The site on this target, a sporulation protein from Streptomycetaceae, posed a problem of mixed chemistry. Helices displayed methionine and tryptophan side chains among charged neighbors, while the adjoining loops offered arginines, acids and exposed backbone. A binder had to cover the nonpolar surface without leaving polar groups stranded.

Target sequence: MKRGTAAYEAAQEAMAEILLERARNGDRPIQYGELSKLLEEQGHNVPAHSVEMDLLLADVSRQESPDRKKAMLSAMVVFKDPNKREPGAGFYRLAREEFARKGDNMTIWGKEMERLARDYRQG

Starting minibinder, 67 residues: QPSLSAQAEFLQEFFYRELQKLIEAGASPAEVERMFSRAMKLFRRFLRAYGLDDDDDDDDDDDDDDQ

Structure prediction before any mutation:
Amino acid sequence: MKRGTAAYEAAQEAMAEILLERARNGDRPIQYGELSKLLEEQGHNVPAHSVEMDLLLADVSRQESPDRKKAMLSAMVVFKDPNKREPGAGFYRLAREEFARKGDNMTIWGKEMERLARDYRQG
Amino acid sequence: QPSLSAQAEFLQEFFYRELQKLIEAGASPAEVERMFSRAMKLFRRFLRAYGLDDDDDDDDDDDDDDQ
Repeated sequence: MKRGTAAYEAAQEAMAEILLERARNGDRPIQYGELSKLLEEQGHNVPAHSVEMDLLLADVSRQESPDRKKAMLSAMVVFKDPNKREPGAGFYRLAREEFARKGDNMTIWGKEMERLARDYRQG
Repeated sequence: QPSLSAQAEFLQEFFYRELQKLIEAGASPAEVERMFSRAMKLFRRFLRAYGLDDDDDDDDDDDDDDQ
């Protein structure tokens, strides 16, 4: 699917709802494959390691933080491999380039996890 | 109810891996100690954001911009 199509926008809305609910509940980070399966169950074909997944995650983070001050929802999506259980390179690039996050990956993701709790957690 | 232990475990494992990468890259003991201190501060801030450690916030003068 391509950015700007109705199919892409529907997948973006579904992804945002999945990630918002998890952030609000304080749920564990979700793996790319798990997110892909949830989207497929709702009728959206978004392969786990695809350009579409990367684009959608970036667009969801932009959508939920128009002024780039709120936490990036893409911080909740991590690799399956226990030796790489963190967000992918696209997350860190977006964080540095658009969200003005500074520091090394440890600082960026660590602070984003804190921001997720402050900005989205309900209760 | 939130599953804080799962999130805390993910963050601790991530910090541990980042420290191991620094050690494997040949960082000095002082560099490793500074990174460990920074990781512990990040972890405490995360716990405070979840309401688990309300009274240890020393304020914001330890921002990560001075590394």

Every structure described here, and every gain, loss or lack of change, was a computational estimate rather than a measurement.

The binder presented two helices followed by an acidic tail. Helix 1 ran past the target loops bearing D27 and R85, and helix 2 followed the target from D104 to R121. Each variant was made from the incumbent, the best design up to that point.

## Variant 1: F10W, E18A, R38H

When evaluated, this binder was predicted to bind far more weakly than the starting design, which remained the incumbent. Binder F10 had rested against target P29 and R85, and binder E18 had lain near the like charge of target E86. Binder R38 had formed a salt bridge to target D104 and a hydrogen bond to target T107. The shorter, mostly neutral histidine would struggle to keep these, but no reliable complex emerged and the cause was not isolated.

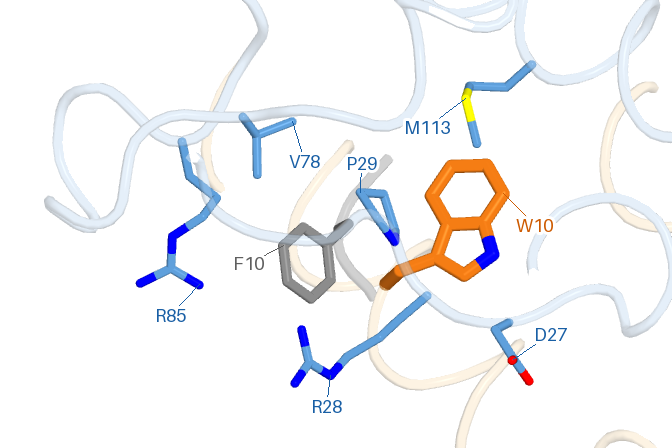
F10W beside target P29, V78 and R85, with the old side chain gray, the new one orange and target residues blue. In every panel, a dashed line is a polar contact in that particular model; the text goes by what most predictions agree on, which may be fewer bonds.

## Variant 2: M35G

Under M35G, predicted affinity moved sharply downward, and the mutation was dropped. M35, in binder helix 2, had leaned on target M106, whereas the variant could not be placed with confidence. Glycine probably both removed a hydrophobic contact and loosened the helix.

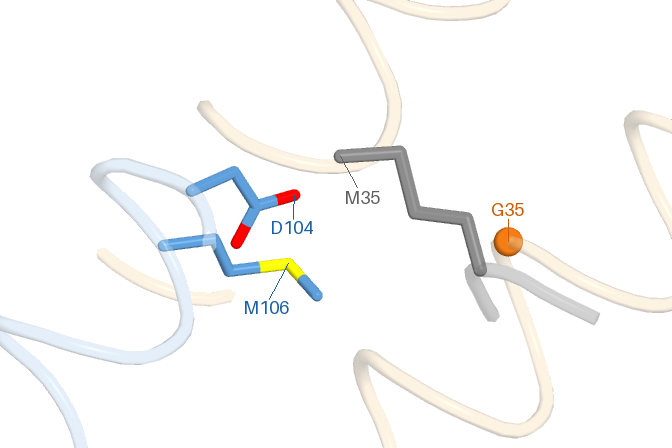
M35G, overlaid on the earlier pose, near target D104 and M106.

## Variant 3: F10H

The F10H variant showed better predicted binding and became the incumbent. In helix 1, histidine preserved the packing against target P29 and R85, reached target W109 and hydrogen-bonded to the backbone of target R85. Imidazole seemed to suit this loop by combining a flat face with polar nitrogens. Nearby, binder L11 gained contact with target W109 and M113, while binder F14 and F15 lost touch with target N105 and G110, respectively.

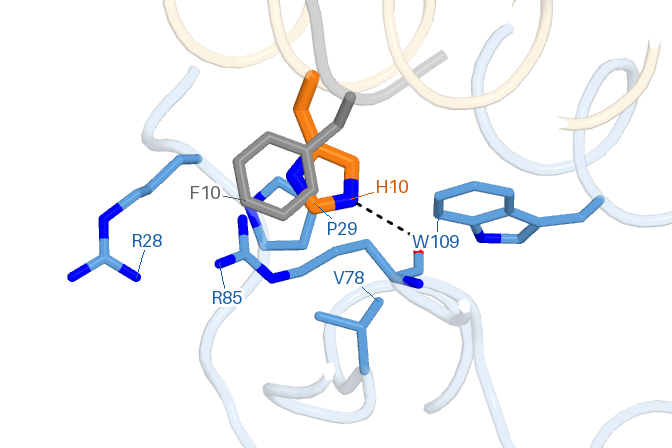
F10H among target P29, R85 and W109.

## Variant 4: Q7M, F46H

This pair was computed to bind far more weakly than the incumbent and was discarded. Binder Q7, in helix 1, had hydrogen-bonded to the backbone of target D27, and both it and F46, in helix 2, had touched target M113. With no dependable bound structure, the two effects could not be separated.

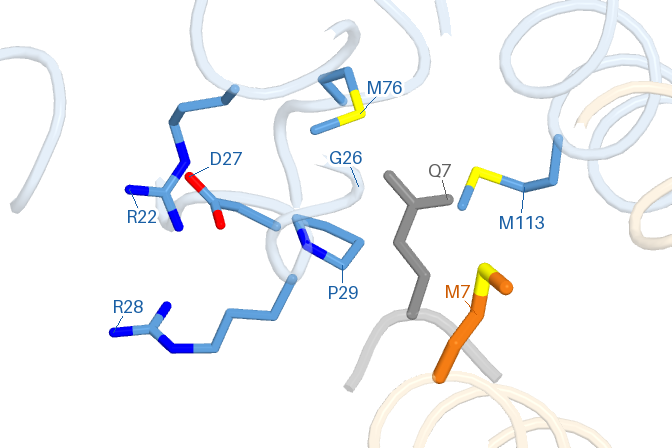
Q7M, overlaid on the earlier pose, near target D27, M76 and M113.

## Variant 5: F46H, Q67E

Under these mutations, modelled affinity fell steeply, and the incumbent stood. No convincing complex was obtained. Binder Q67, at the tip of the tail, had made no lasting contact, so suspicion fell on F46H, shared with the preceding variant. A polar ring was plausibly a poor substitute for phenylalanine against target M113.

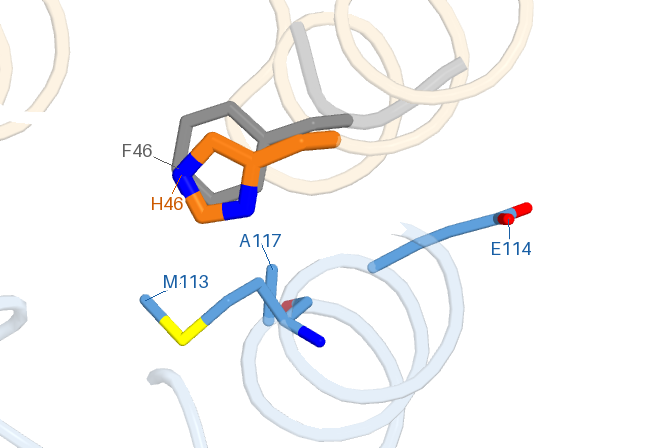
F46H, overlaid on the earlier pose, near target M113, E114 and A117.

## Variant 6: Q7M, F14Y

This variant showed better predicted binding, and both mutations joined H10 in the incumbent. Binder M7 gave up the hydrogen bond to target D27 but kept the packing on target G26, D27 and M113 and extended it to M76, a natural partner for a nonpolar chain. Binder Y14 met target E86, M106 and W109, as phenylalanine had. Its hydroxyl may have suited that partly polar border, but neither mutation could be credited alone.

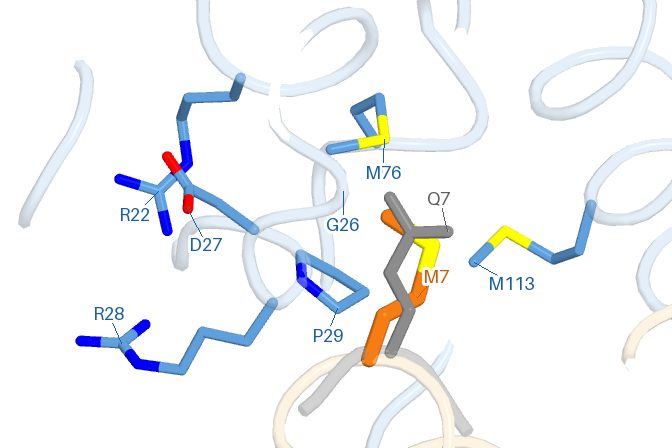
Q7M among target G26, D27, M76 and M113.

## Variant 7: Y14R

On evaluation, the Y14R binder was predicted to bind much more weakly than the incumbent, so tyrosine stayed. Arginine formed a salt bridge with target E86 and a hydrogen bond to the backbone of target K84, but lost contact with target M106. The new polar bonds apparently did not repay the loss of an aromatic ring over nonpolar surface.

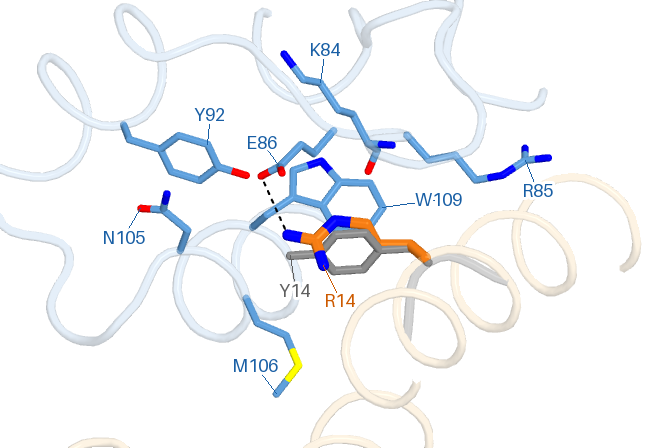
Y14R with target K84, E86, M106 and W109.

## Variant 8: L4V, L42A

Under this pair, expected affinity dropped a long way, and neither mutation was kept. Binder position 4, in the opening loop, only grazed the target before and after. Binder L42 had pressed on target M106 from helix 2, whereas alanine made no stable contact. Lost hydrophobic cover was the likelier explanation, though not an isolated one.

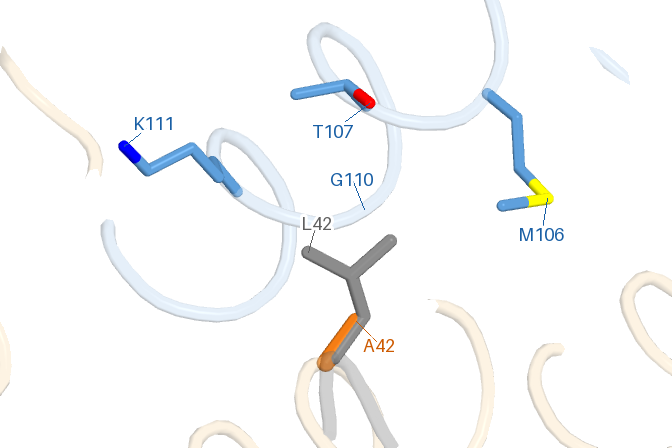
L42A near target M106, G110 and K111.

## Variant 9: S3V, M40Q, D66E

The variant showed essentially unchanged predicted binding and was not adopted. Binder S3 had merely brushed the target, and position 40 had no regular partner there. In the tail, D66E exchanged a salt bridge with target R101 for a glancing contact with target K102, suggesting that the bridge contributed little.

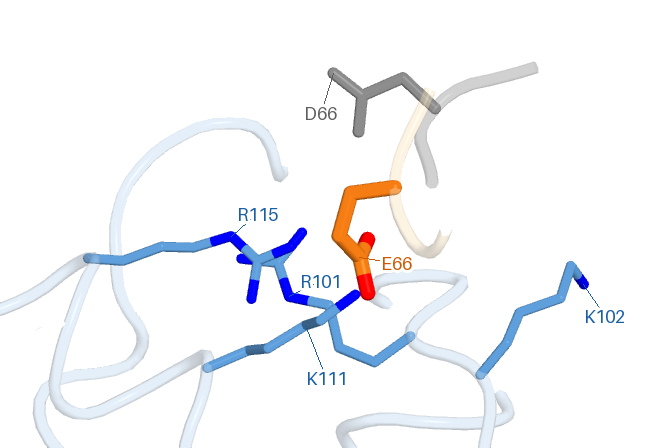
D66E near target R101 and K102, with the old binder overlaid on the new pose.

## Variant 10: M7Q, R48I

This binder was computed to bind about as strongly as the incumbent, which was retained. Glutamine at binder position 7 lost target M76 but recovered the hydrogen bond to the backbone of target D27, perhaps an even trade. Binder position 48 stayed out of contact. The result hinted that Y14 had contributed to the gain in variant 6.

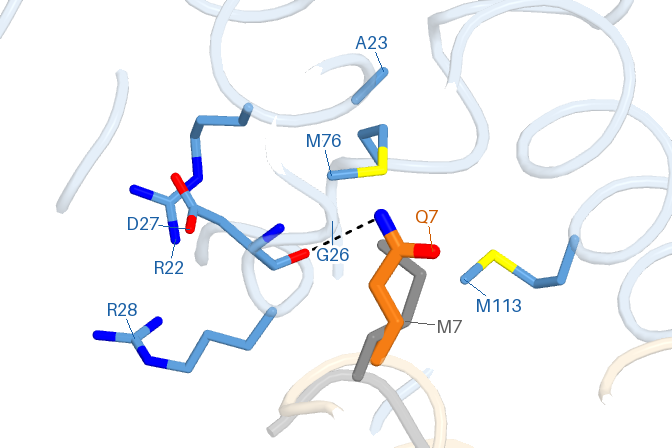
M7Q among target G26, D27, M76 and M113.

## Variant 11: H10F

Under H10F, predicted affinity moved downward, so histidine was kept. Phenylalanine lay against target P29, V78, R85 and W109 but could not hydrogen-bond to the R85 backbone, and binder Y14 lost its contact with target E86. This single reversal supported the inference that the polar bond mattered more here than broader packing.

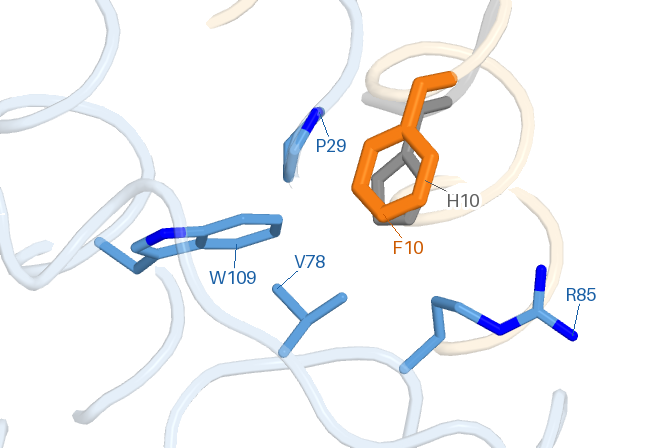
H10F with target P29, V78, R85 and W109.

## Variant 12: M7R, H10Y, F46A

This variant showed far poorer modelled binding and was set aside. Binder R7 kept its packing and added hydrogen bonds to the backbone of target R22 and D27. Binder Y10, however, lacked the bond to target R85, and binder A46 no longer reached target M113. Either loss could have outweighed the additions.

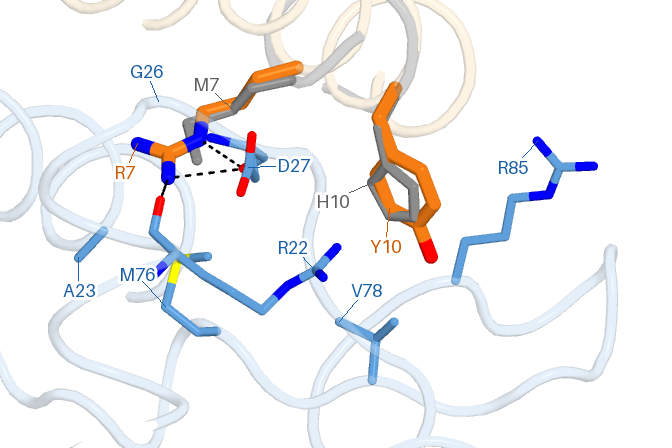
M7R and H10Y near target R22, D27, M76 and R85.

## Variant 13: M7I, Y14F, R38P

Evaluated together, these mutations gave far weaker predicted binding than the incumbent and were rejected. No trustworthy arrangement of the two chains was found. Proline could not reproduce the bonds from binder R38 to target D104 and T107, and probably distorted helix 2. The branched isoleucine and the missing tyrosine hydroxyl may also have contributed.

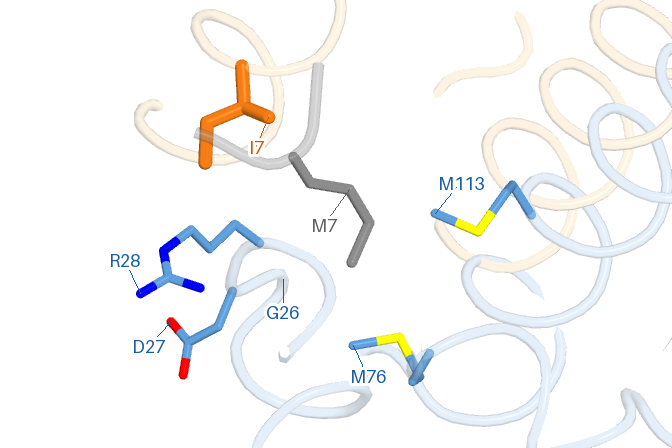
M7I, overlaid on the earlier pose, near target D27, M76 and M113.

## Variant 14: M7Q, R17L

Under this pair, computed affinity hardly moved, and the incumbent held. Binder Q7 again traded target M76 for a hydrogen bond to target D27. Farther along helix 1, L17 lost arginine's hydrogen bond to target N83 but rested against target N83 and R85, so that bond appeared dispensable in this setting.

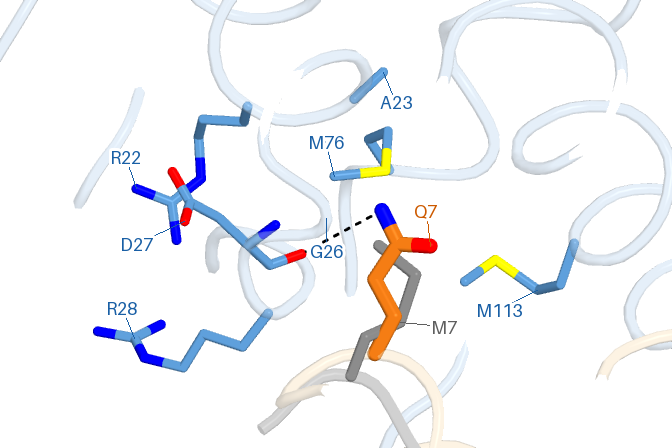
M7Q beside target G26, D27, M76 and M113.

## Variant 15: K41R

The K41R variant showed about the same predicted binding and was not carried forward. Neither side chain engaged the target steadily from this helix 2 position, and the positive charge was conserved.

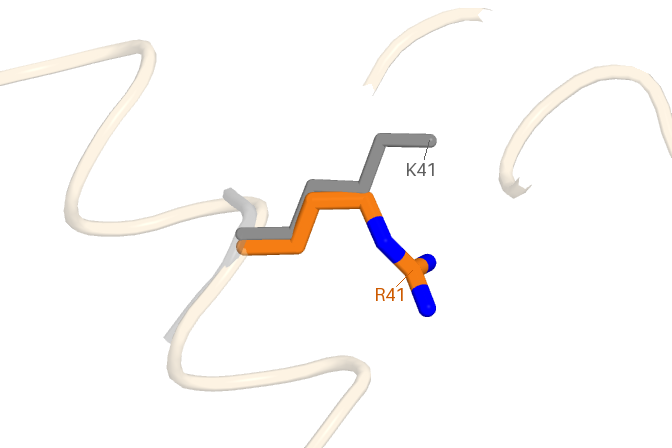
K41R, with no target residue near enough to be drawn.

## Variant 16: M7E, H10W, D63W

This binder was expected to bind far more weakly than the incumbent and was discarded. Binder E7 retained only target M113, possibly because its charge was unwelcome beside target D27. Binder W10 spread over target R28, P29, V78 and R85 without histidine's hydrogen bond. Tail position 63 just skimmed target K111 in either form, which pointed toward the helix 1 mutations.

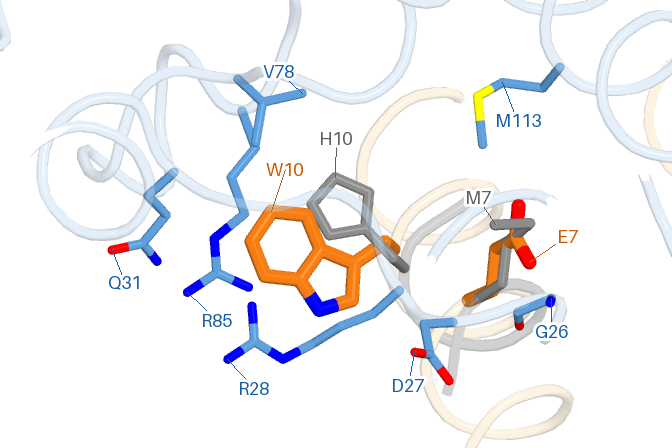
H10W and M7E near target D27, R28, V78, R85 and M113.

## Variant 17: E18L, A49V, Y50D

Under these mutations, predicted affinity fell heavily, leaving the incumbent in place. Binder Y50 had lain on target G26, A117 and R121, while binder A49 had lightly touched target E114, A117 and R118. Replacing the ring with a short acid, or crowding its neighbor, may have overwhelmed any relief of repulsion between binder E18 and target E86. No credible complex was available to check this.

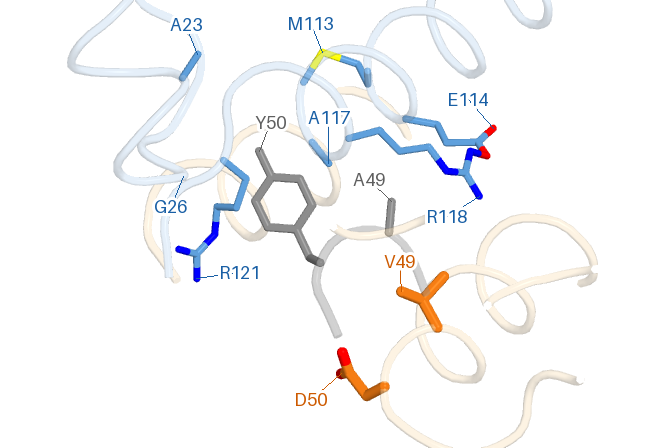
Y50D and A49V, overlaid on the earlier pose, near target A117, R118 and R121.

## Variant 18: S3P, H10F, R17V

The variant showed poorer computed binding and was not kept. As in variant 11, binder F10 lacked the hydrogen bond to target R85 and binder Y14 lost target E86, which could have accounted for the decline. In addition, binder V17 only grazed target P82 and N83, and binder P3 made no persistent contact.

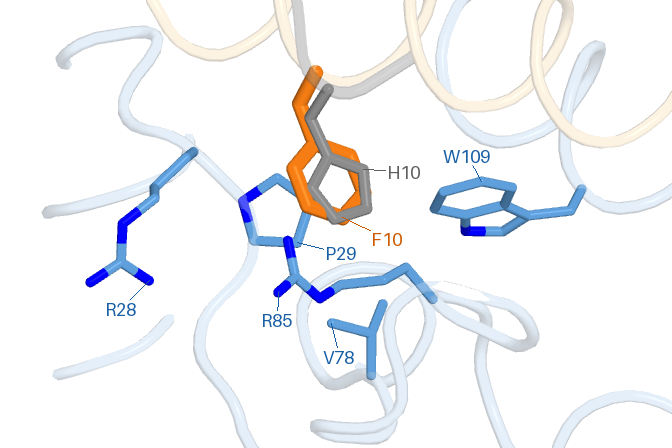
H10F among target R28, P29, R85 and W109.

## Variant 19: A6P, M40E, L52Q

When evaluated, this binder was predicted to bind more strongly than the incumbent and replaced it. Binder A6 had scarcely reached target R28, whereas P6 settled against target D27 and R28. Proline is often tolerated in a helix's first turn, and here it may have added both rigidity and contact. Binder positions 40 and 52 remained off the interface, although indirect effects could not be excluded.

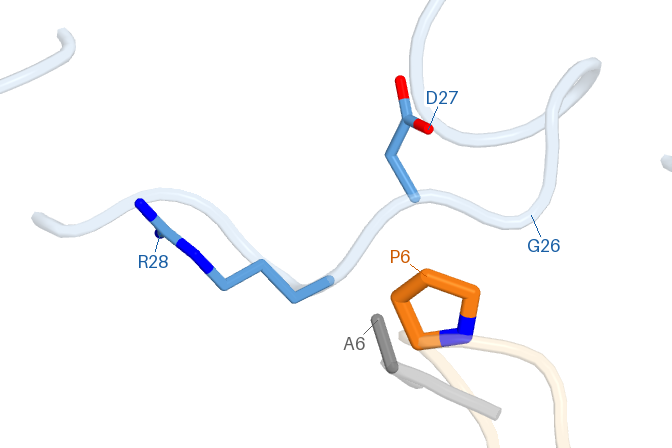
A6P beside target G26, D27 and R28.

## What the predictions favored

Variant 19 was the best design overall, with far better predicted binding than the start. It carried A6P, Q7M, F10H, F14Y, M40E and L52Q.

Final sequence: QPSLSPMAEHLQEYFYRELQKLIEAGASPAEVERMFSRAEKLFRRFLRAYGQDDDDDDDDDDDDDDQ

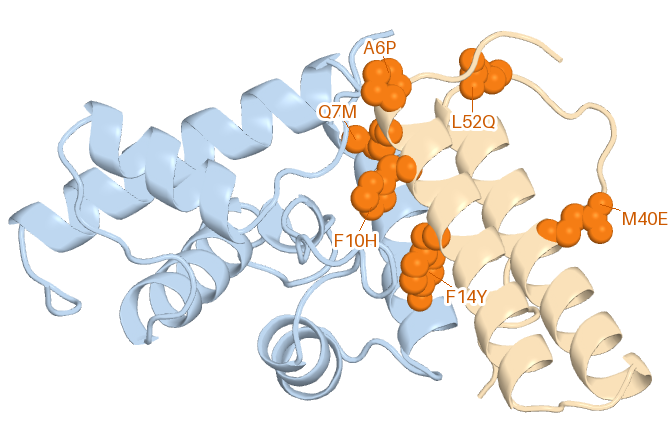
The final complex, with the target pale blue, the binder pale orange and side chains that differ from the start as orange spheres.

The predictions favored broad hydrophobic cover of the target's helical surface. Binder F15, M35, A39 and L42 surrounded target M106, while binder L11, F46 and Y50 continued across target W109, M113 and A117. Salt bridges bordered this patch, from binder R38 to target D104 and from binder R45 to target E114.

Along the target loops, the clearest preference was for histidine at binder position 10, able both to pack and to bond to backbone. The models also favored an aromatic ring at position 14, accepted methionine or glutamine at 7, and accommodated proline at 6. They argued directly against phenylalanine at 10, arginine at 14 and glycine at 35. Less certainly, because the mutations came in groups, they disfavored shrinking L42, making F46 small or polar, replacing R38 with histidine or proline, and placing an acid at binder position 7 or 50.